# Mutating a minibinder against a CENP-V/GFA domain-containing protein

The target is a CENP-V/GFA domain-containing protein from Betaproteobacteria.

Target sequence: MPESGTARCHCGGVEMVAEFPSRFVAHCYCASCRRTHAAGVVTWIGFRREQVRITKGADLIRDYESSRGTHRKFCGQCGTRLAFESSHGKWAEEVHMPLAIFTTPVDRPPGGNAFPEERPDWAPFNAHERD

Starting binder sequence: GLDDLTPEQRELYRKQGVRPITMKELYRRFKIAAKEAKKLGMENPEDTIENFLWHLIDNGFILEMEVEELKEKLKKKFLQ

Predicted starting complex, target first:
């Protein structure tokens, strides 16, 4: 089991390291995730805030506040989505990162879904497919 | 609740372009969210309620002013 994972935006200007164990890996099908990422699903890996470090390019990171206290971070140079952060409830202690930006193996497969009732017909991926 | 908003509340929803879901739909969606949270090992049901409501806000199904009332309704209905 790796002790940490490394993530990178498409242009390489932002790098991040996350310590394992992750808190969860889940697919989100909500419209906000789908629209902000231009995709049929976003697979998230969750960490406590102290598990994640920006090791390169912090000054490139931009913030979109999609609703009060809900922040969606991205690389201002290449547009790669980097993180979801919330000031509300338990999520205030966490940072969620798109699984797709990790360039090294992660510690767990997807274990569940958020907003599965919003899954578009053209997005056939299913969390149970890998079991 | 969401099914009996005052005229003032309905006007606020209208001005913000939000059409609220019904209480029946909110409960149906919460049951799904709670089931998924258990699969993910999320142990505190009050945290699940909080995350669920703010997720609905970010997706435009309810307004922030509803959070405290709906939180209590969900606790009463599902945690009692």
């Amino acid at each position: 089991m790796p002790e940490s994972g490394t993530a990178r935006c498409h242009c390489g200007g932002v790098e991040m390291v996350a310590e394992f164990p992750s808190r969860f890996v889940a697919h989100c099908y909500c419209a906000s995730c789908r629209r902000t990422h231009a995709a049929g699903v976003v697979t998230w890996i969750g960490f406590r805030r102290e598990q994640v470090r920006i090791t390169k390019g912090a000054d490139l990171i931009r913030d979109y506040e999609s609703s009060r206290g809900t922040h969606r971070k991205f690389c201002g140079q290449c547009g790669t989505r980097l993180a979801f952060e919330s000031s509300h409830g338990k999520w205030a202690e966490e940072v969620h990162m798109p699984l797709a930006i990790f360039t090294t193996p992660v510690d767990r497969p997807p274990g569940g879904n958020a907003f599965p009732e919003e899954r578009p017909d053209w997005a056939p991926f299913n969390a149970h497919e890998r079991d | 609740g969401l099914d009996d908003l005052t005229p003032e509340q309905r006007e606020l929803y209208r001005k913000q372009g939000v059409r609220p879901i019904t209480m029946k739909e909110l409960y149906r969606r919460f049951k799904i969210a709670a089931k998924e949270a258990k699969k993910l090992g999320m142990e505190n049901p009050e945290d699940t309620i909080e995350n669920f409501l703010w997720h609905l806000i970010d997706n435009g199904f309810i307004l922030e002013m509803e959070v405290e009332e709906l939180k209590e309704k969900l606790k009463k209905k599902f945690l009692q």

All structures and outcomes here are computed predictions, not experimental measurements.

## p.Glu36Ser/p.Trp54Leu

Binder Glu36, in helix 2, hydrogen-bonds to target Asn113, while binder Trp54, in helix 3, rests against target His88. Is p.Glu36Ser/p.Trp54Leu predicted to make the binder less effective?

Yes, less effective, so the starting design remains the running best. Ser36 keeps only the bond to the backbone of target Asn113, and Leu54 still meets target His88. The smaller side chains probably cover less surface, though neither can be blamed alone.

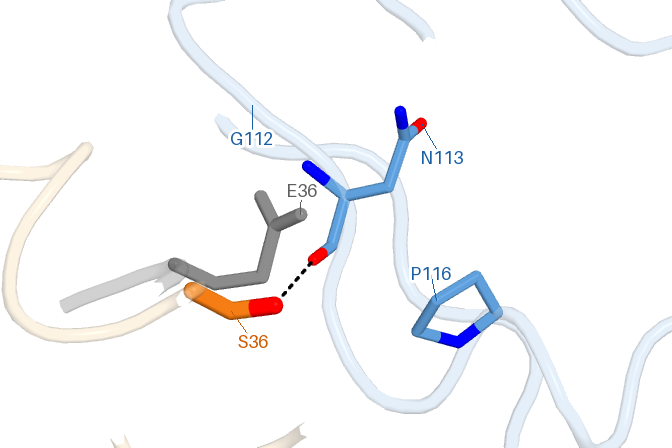
Close-up of p.Glu36Ser, with the old side chain gray, the new one orange, and target Gly112, Asn113 and Pro116 blue. In every panel, a dashed line is a polar contact in that particular model; the discussion ignores those that don't recur across predictions.

## p.Arg29Tyr

Binder Arg29, in helix 2, forms salt bridges with target Glu117 and Glu118. Which is predicted to bind more tightly, p.Arg29Tyr or the running best?

Neither; they look equivalent, and Arg29 stays. The tyrosine lies against target Phe115 and both glutamates, hydrogen-bonding to Glu118. Ring packing may compensate for the lost charge pairs.

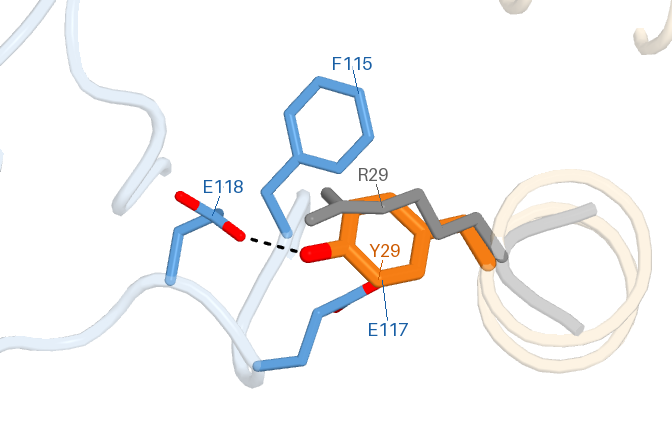
The p.Arg29Tyr mutation beside target Phe115, Glu117 and Glu118.

## p.Asp58Gln

Binder Asp58, in helix 3, hydrogen-bonds to target Ser32, Ser66 and Ser67 and pairs with target Arg72. Would p.Asp58Gln disrupt binding?

No, modelled binding looks undisturbed, though the mutation is not kept. Gln58 gives up that polar network and touches target Phe84, while binder Asn51 gains a bond to the backbone of target Lys90. The contacts do not readily explain why so much loss is tolerated.

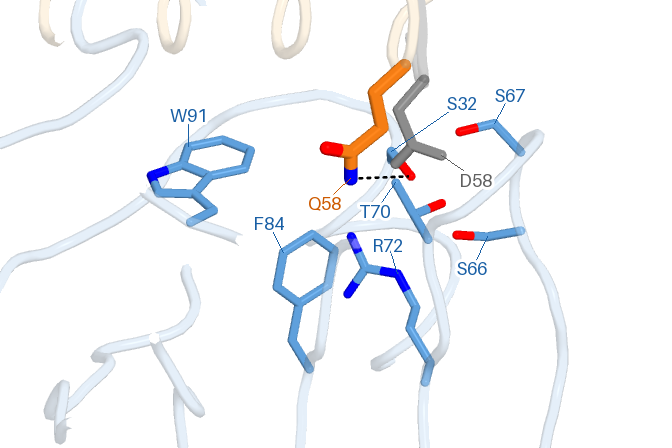
The p.Asp58Gln mutation among target Ser32, Ser66, Ser67, Arg72 and Phe84.

## p.Arg29Lys/p.Glu64Tyr

Binder Arg29 pairs with target Glu117 and Glu118, and binder Glu64, in helix 4, with target Arg68. A colleague expects p.Arg29Lys/p.Glu64Tyr to bind more poorly than the running best. Do the predictions agree?

No, predicted binding is comparable, and the running best stands. Lys29 preserves both salt bridges, as its positive charge allows. Tyr64 loses its bridge but still lies against target Arg68, which may be sufficient.

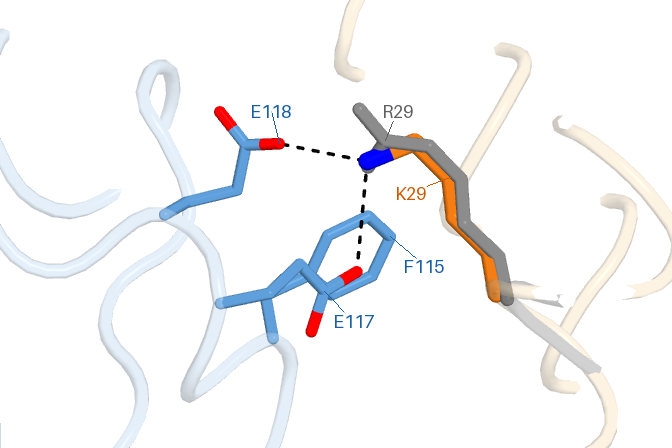
The p.Arg29Lys mutation near target Phe115, Glu117 and Glu118.

## p.Ile32Ala/p.Trp54His

Binder Ile32, in helix 2, sits against target Pro116 and Glu117, and binder Trp54 against target His88. Is p.Ile32Ala/p.Trp54His a gain-of-affinity change?

No, it reduces predicted affinity and is dropped. His54 still reaches target His88, but Ala32 has no lasting contact, and binder Met42 leaves target Phe24. Lost hydrophobic packing is a plausible cause, with each mutation's share unknown.

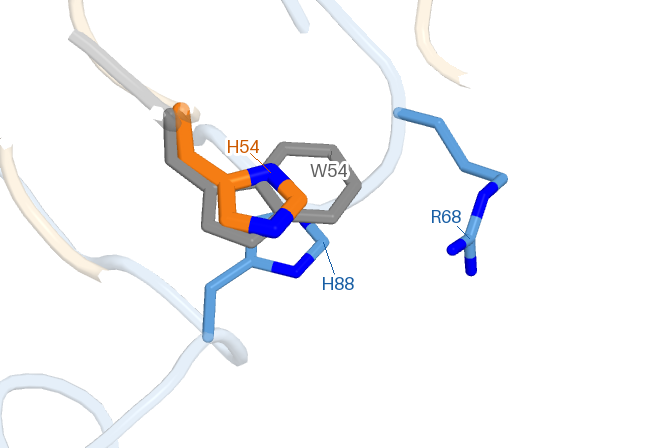
The p.Trp54His mutation beside target Arg68 and His88.

## p.Asp58Glu

Binder Asp58 holds its carboxylate among target Ser32, Ser66, Ser67 and Arg72. Does p.Asp58Glu render the binder less effective?

No, it is predicted to be more effective and becomes the running best. Glu58 retains hydrogen bonds to all three serines and the salt bridge to the arginine. Its extra methylene may let the same charged group reach these partners more comfortably.

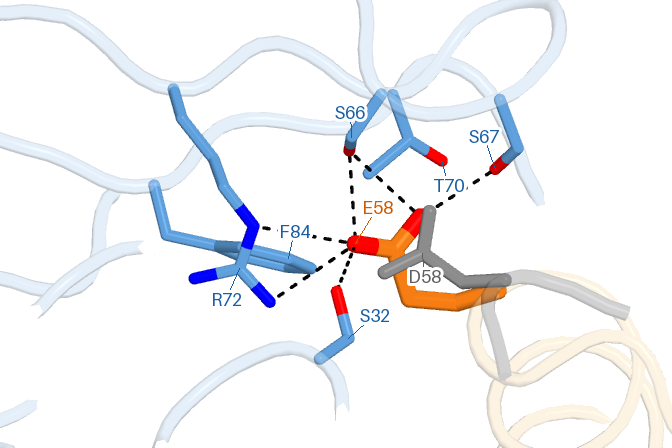
The p.Asp58Glu mutation among target Ser32, Ser66, Ser67 and Arg72.

## p.Phe61Glu

Binder Phe61, in the loop after helix 3, leans on target Phe115. Compare p.Phe61Glu with the running best: which binds more tightly?

The variant does, by prediction, and it is carried forward. This is surprising, since Glu61 loses the aromatic contact and sits near the like charge of target Glu118. Binder His55 gains a hydrogen bond to that glutamate, however, so the benefit may be indirect.

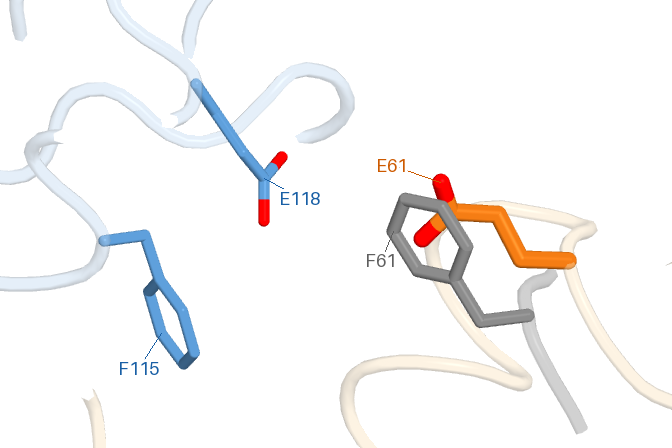
The p.Phe61Glu mutation near target Phe115 and Glu118.

## p.Ala33Tyr

Binder Ala33, in helix 2, only grazes target Phe115. Would p.Ala33Tyr disrupt binding?

No, computed binding is about the same, and Ala33 stays. The tyrosine settles against target Phe115, while binder Glu36 trades contact with target Pro116 for a bond to the backbone of target Asn113. There seems to be room for a ring, but little net reward.

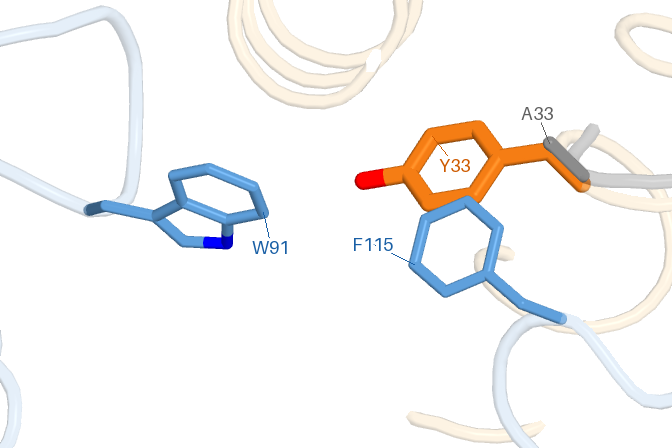
The p.Ala33Tyr mutation beside target Trp91 and Phe115.

## p.Pro45Asp/p.Thr48Ser

Neither binder Pro45, in the loop before helix 3, nor Thr48, within that helix, touches the target consistently. Does p.Pro45Asp/p.Thr48Ser bring a gain of affinity?

Yes, predicted affinity improves, and both mutations join the running best. Target Lys90 now forms a salt bridge with binder Asp45, rests on binder Ser48 and gains a backbone hydrogen bond with binder Glu43. Surrounding this lysine probably helps, though the credit cannot be divided.

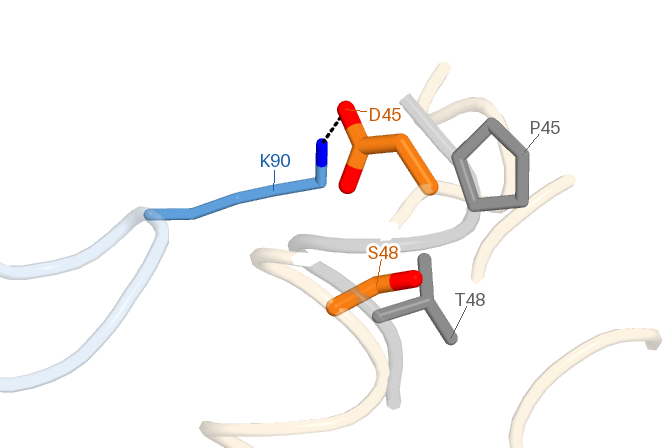
The p.Pro45Asp/p.Thr48Ser mutations with target Lys90.

## p.Trp54Tyr

Binder Trp54 now lies across target Ser67, Arg68 and His88. Does p.Trp54Tyr make the binder less effective?

No, it is modelled as equally effective, and Trp54 is retained. The tyrosine keeps contact with target His88 and hydrogen-bonds to target Arg68, which may offset its smaller ring surface.

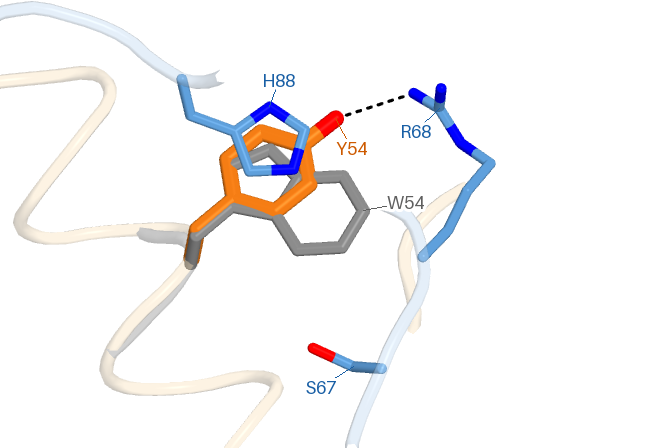
The p.Trp54Tyr mutation beside target Ser67, Arg68 and His88.

## p.Glu43Asp

Binder loop residue Glu43 makes a backbone hydrogen bond with target Lys90. Which is expected to bind more tightly, p.Glu43Asp or the running best?

Neither; they look alike, so Glu43 stays. The shorter aspartate only brushes the lysine, suggesting that this hydrogen bond contributes little by itself.

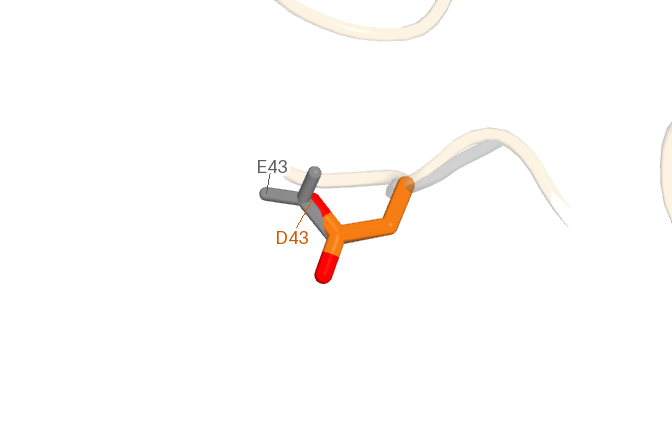
The p.Glu43Asp mutation, with no target residue near enough to draw.

## p.Asp45Glu/p.Glu64Asp

Binder Asp45 and Glu64 form salt bridges with target Lys90 and Arg68, respectively. Would p.Asp45Glu/p.Glu64Asp disrupt binding?

Yes, predicted binding weakens, and the pair is discarded. Asp64 keeps its bridge, but Glu45 loses hold of target Lys90, and the backbone bond from binder Glu43 disappears. This points, without proof, to position 45, where side-chain length may matter as well as charge.

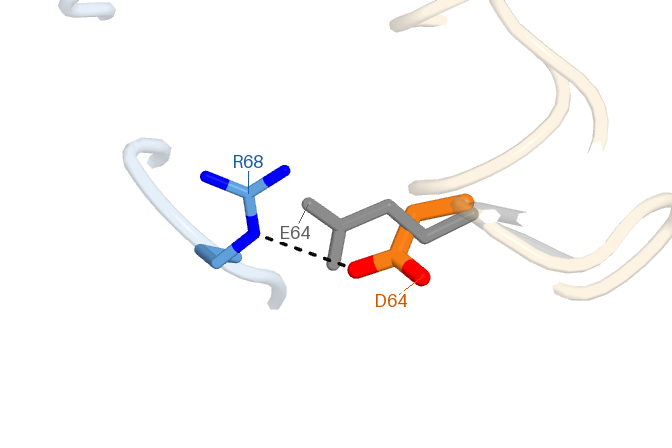
The p.Glu64Asp mutation beside target Arg68.

## p.Glu36Asp/p.Glu58Arg

Binder Glu36 touches target Asn113 and Pro116, while binder Glu58 bonds with target Ser66, Ser67 and Arg72. Is it true, as my colleague thinks, that p.Glu36Asp/p.Glu58Arg binds more poorly?

Yes, predicted binding is far weaker, and neither mutation is kept. Asp36 sits near target Glu117, and binder Arg58 abandons the polar bonds to lie against target Thr70 and Phe84, close to Arg72. Like charges thus meet at two places, and both repulsions may contribute.

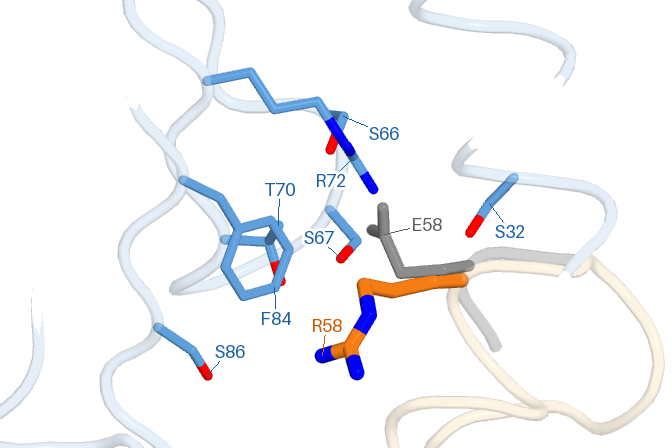
The p.Glu58Arg mutation among target Ser66, Ser67, Thr70, Arg72 and Phe84.

## p.Leu40Thr/p.His55Tyr

Binder Leu40, in helix 2, covers target Ala26, Gly111 and Gly112. Binder His55, in helix 3, touches target Cys30 and Phe115 and hydrogen-bonds to Glu118. Is p.Leu40Thr/p.His55Tyr a gain-of-affinity change?

No, computed affinity falls, and the running best stands. Tyr55 keeps the histidine's partners, but Thr40 scarcely reaches the glycines, and binder Met42 loses target Phe24 and Trp91. Poorer nonpolar packing is a likely cause, although the tyrosine may share responsibility.

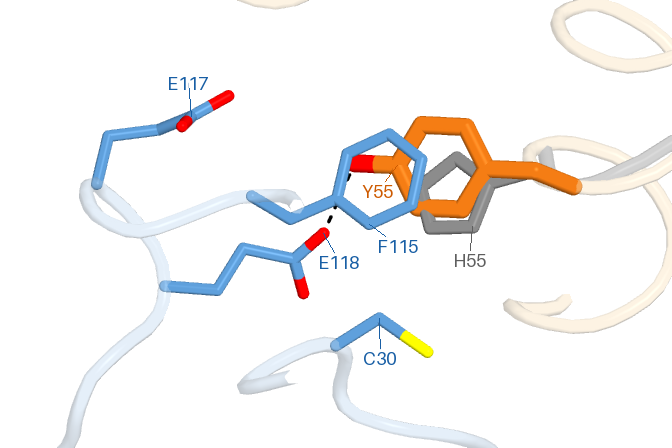
The p.His55Tyr mutation near target Cys30, Phe115 and Glu118.

## p.Leu40Phe/p.Glu58Leu

Binder Leu40 rests on target Ala26, Gly111 and Gly112, and binder Glu58 engages target Ser66, Ser67 and Arg72. Does p.Leu40Phe/p.Glu58Leu render the binder less effective?

Yes, it is predicted to be much less effective and is dropped. Phe40 covers the same patch, though binder Met42 again loses its aromatic partners. Leu58 touches target Ser66, Thr70 and Phe84 but makes no hydrogen bonds or salt bridge. A nonpolar group in this polar site is probably costly, but its effect is not isolated.

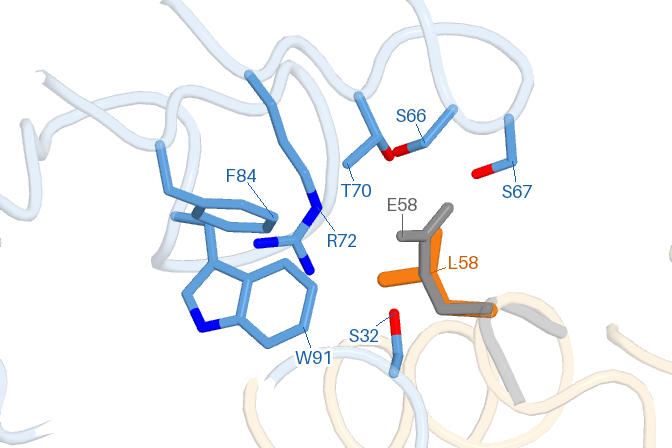
The p.Glu58Leu mutation among target Ser66, Thr70, Arg72 and Phe84.

## p.Glu43Asn/p.Glu58Arg

Binder Glu43 has its backbone bond with target Lys90, and binder Glu58 its salt bridge with target Arg72. Which binds more tightly, p.Glu43Asn/p.Glu58Arg or the running best?

The running best does, by prediction, and it stays. Asn43 preserves the backbone bond, whereas Arg58 puts a positive charge beside target Arg72, making it the likelier cause.

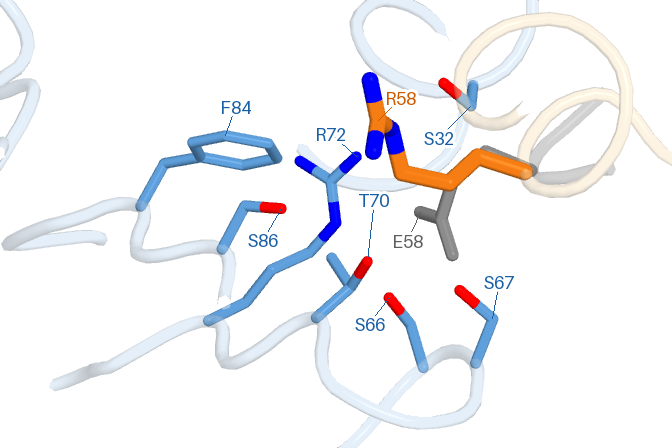
The p.Glu58Arg mutation near target Thr70, Arg72 and Phe84.

## p.Ser48Ile/p.His55Tyr

Binder Ser48 touches target Lys90, and binder His55 meets target Cys30, Phe115 and Glu118. Would p.Ser48Ile/p.His55Tyr disrupt binding?

Yes, modelled binding is severely disrupted, and the variant is discarded. Binder Ile48 loses the lysine, as do the bonds from binder Glu43 and Asp45. Tyr55 touches target Cys28, Cys30 and Phe115 without bonding to Glu118. Added bulk at either position may unsettle the fit around the lysine.

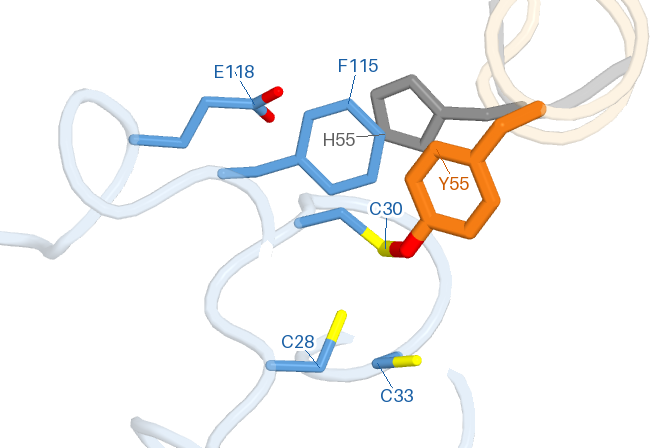
The p.His55Tyr mutation beside target Cys28, Cys30, Phe115 and Glu118.

## p.Glu58Tyr

Binder Glu58 hydrogen-bonds to target Ser66 and Ser67 and pairs with Arg72. My colleague suspects that p.Glu58Tyr binds more poorly than the running best. Is that the prediction?

Yes, and by a large margin, so Glu58 stays. The tyrosine merely rests against target Ser32. A bulky, neutral ring apparently cannot stand in for the carboxylate, despite its hydroxyl.

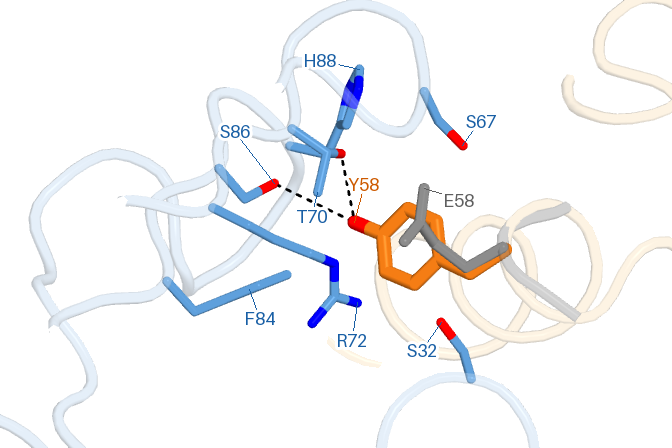
The p.Glu58Tyr mutation among target Ser32, Ser67, Arg72 and Phe84.

## p.Glu58Arg

Binder Glu58 offers a negative charge to target Arg72 while bonding to the neighbouring serines. Is p.Glu58Arg alone a gain-of-affinity substitution?

No, it lowers predicted affinity and is not kept. The arginine again lies on target Thr70 and Phe84, near Arg72, so lost bonds and repulsion probably explain the decline. The larger fall with p.Glu36Asp/p.Glu58Arg suggests that binder Asp36 adds its own penalty.

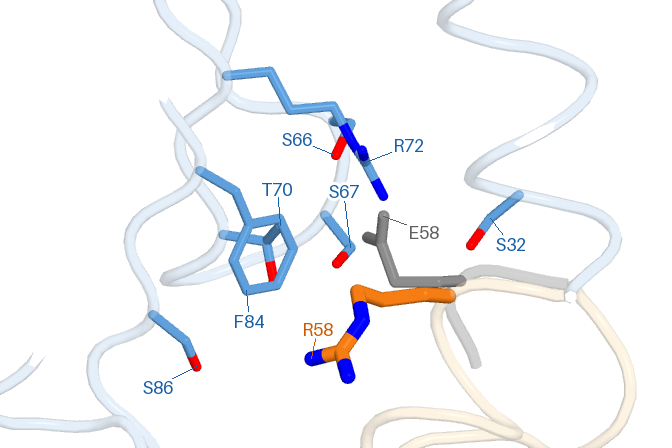
The p.Glu58Arg mutation with target Ser66, Ser67, Thr70, Arg72 and Phe84.

## p.Pro45Asp/p.Thr48Ser/p.Asp58Glu/p.Phe61Glu

The best design overall carries these four mutations. It is predicted to bind far better than the start, with a confidently modelled interface.

Final binder sequence: GLDDLTPEQRELYRKQGVRPITMKELYRRFKIAAKEAKKLGMENDEDSIENFLWHLIENGEILEMEVEELKEKLKKKFLQ

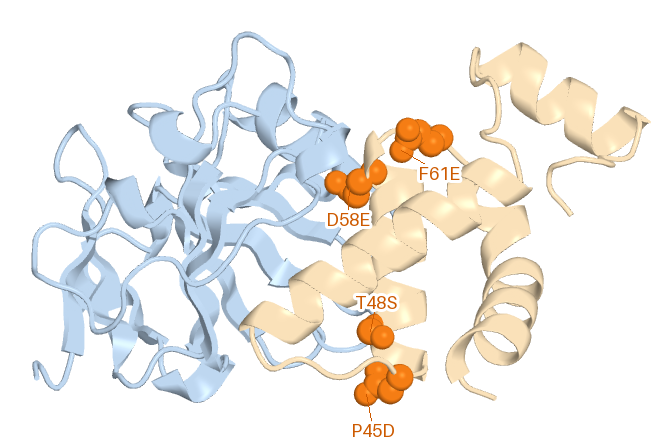
The final complex, with the target pale blue, the binder pale orange and the mutated side chains as orange spheres.

The predictions favor glutamate at binder position 58, facing target Ser66, Ser67 and Arg72. Arginine and tyrosine do poorly there, as does a pair containing leucine. Glutamine matches aspartate, so fit seems to matter alongside charge. The predictions also favor the short binder side chains Asp45 and Ser48 together around target Lys90, and glutamate over phenylalanine at binder position 61, perhaps acting through binder His55.

Binder Ile32, Leu40 and Met42 supply nonpolar packing that appears worth preserving. Binder position 29 accepts a positive charge or tyrosine, and position 54 accepts tryptophan or tyrosine. On the less certain evidence of paired mutations, the predictions discourage shrinking binder residues 32, 36 or 40, placing leucine or histidine at 54, and enlarging 45, 48 or 55.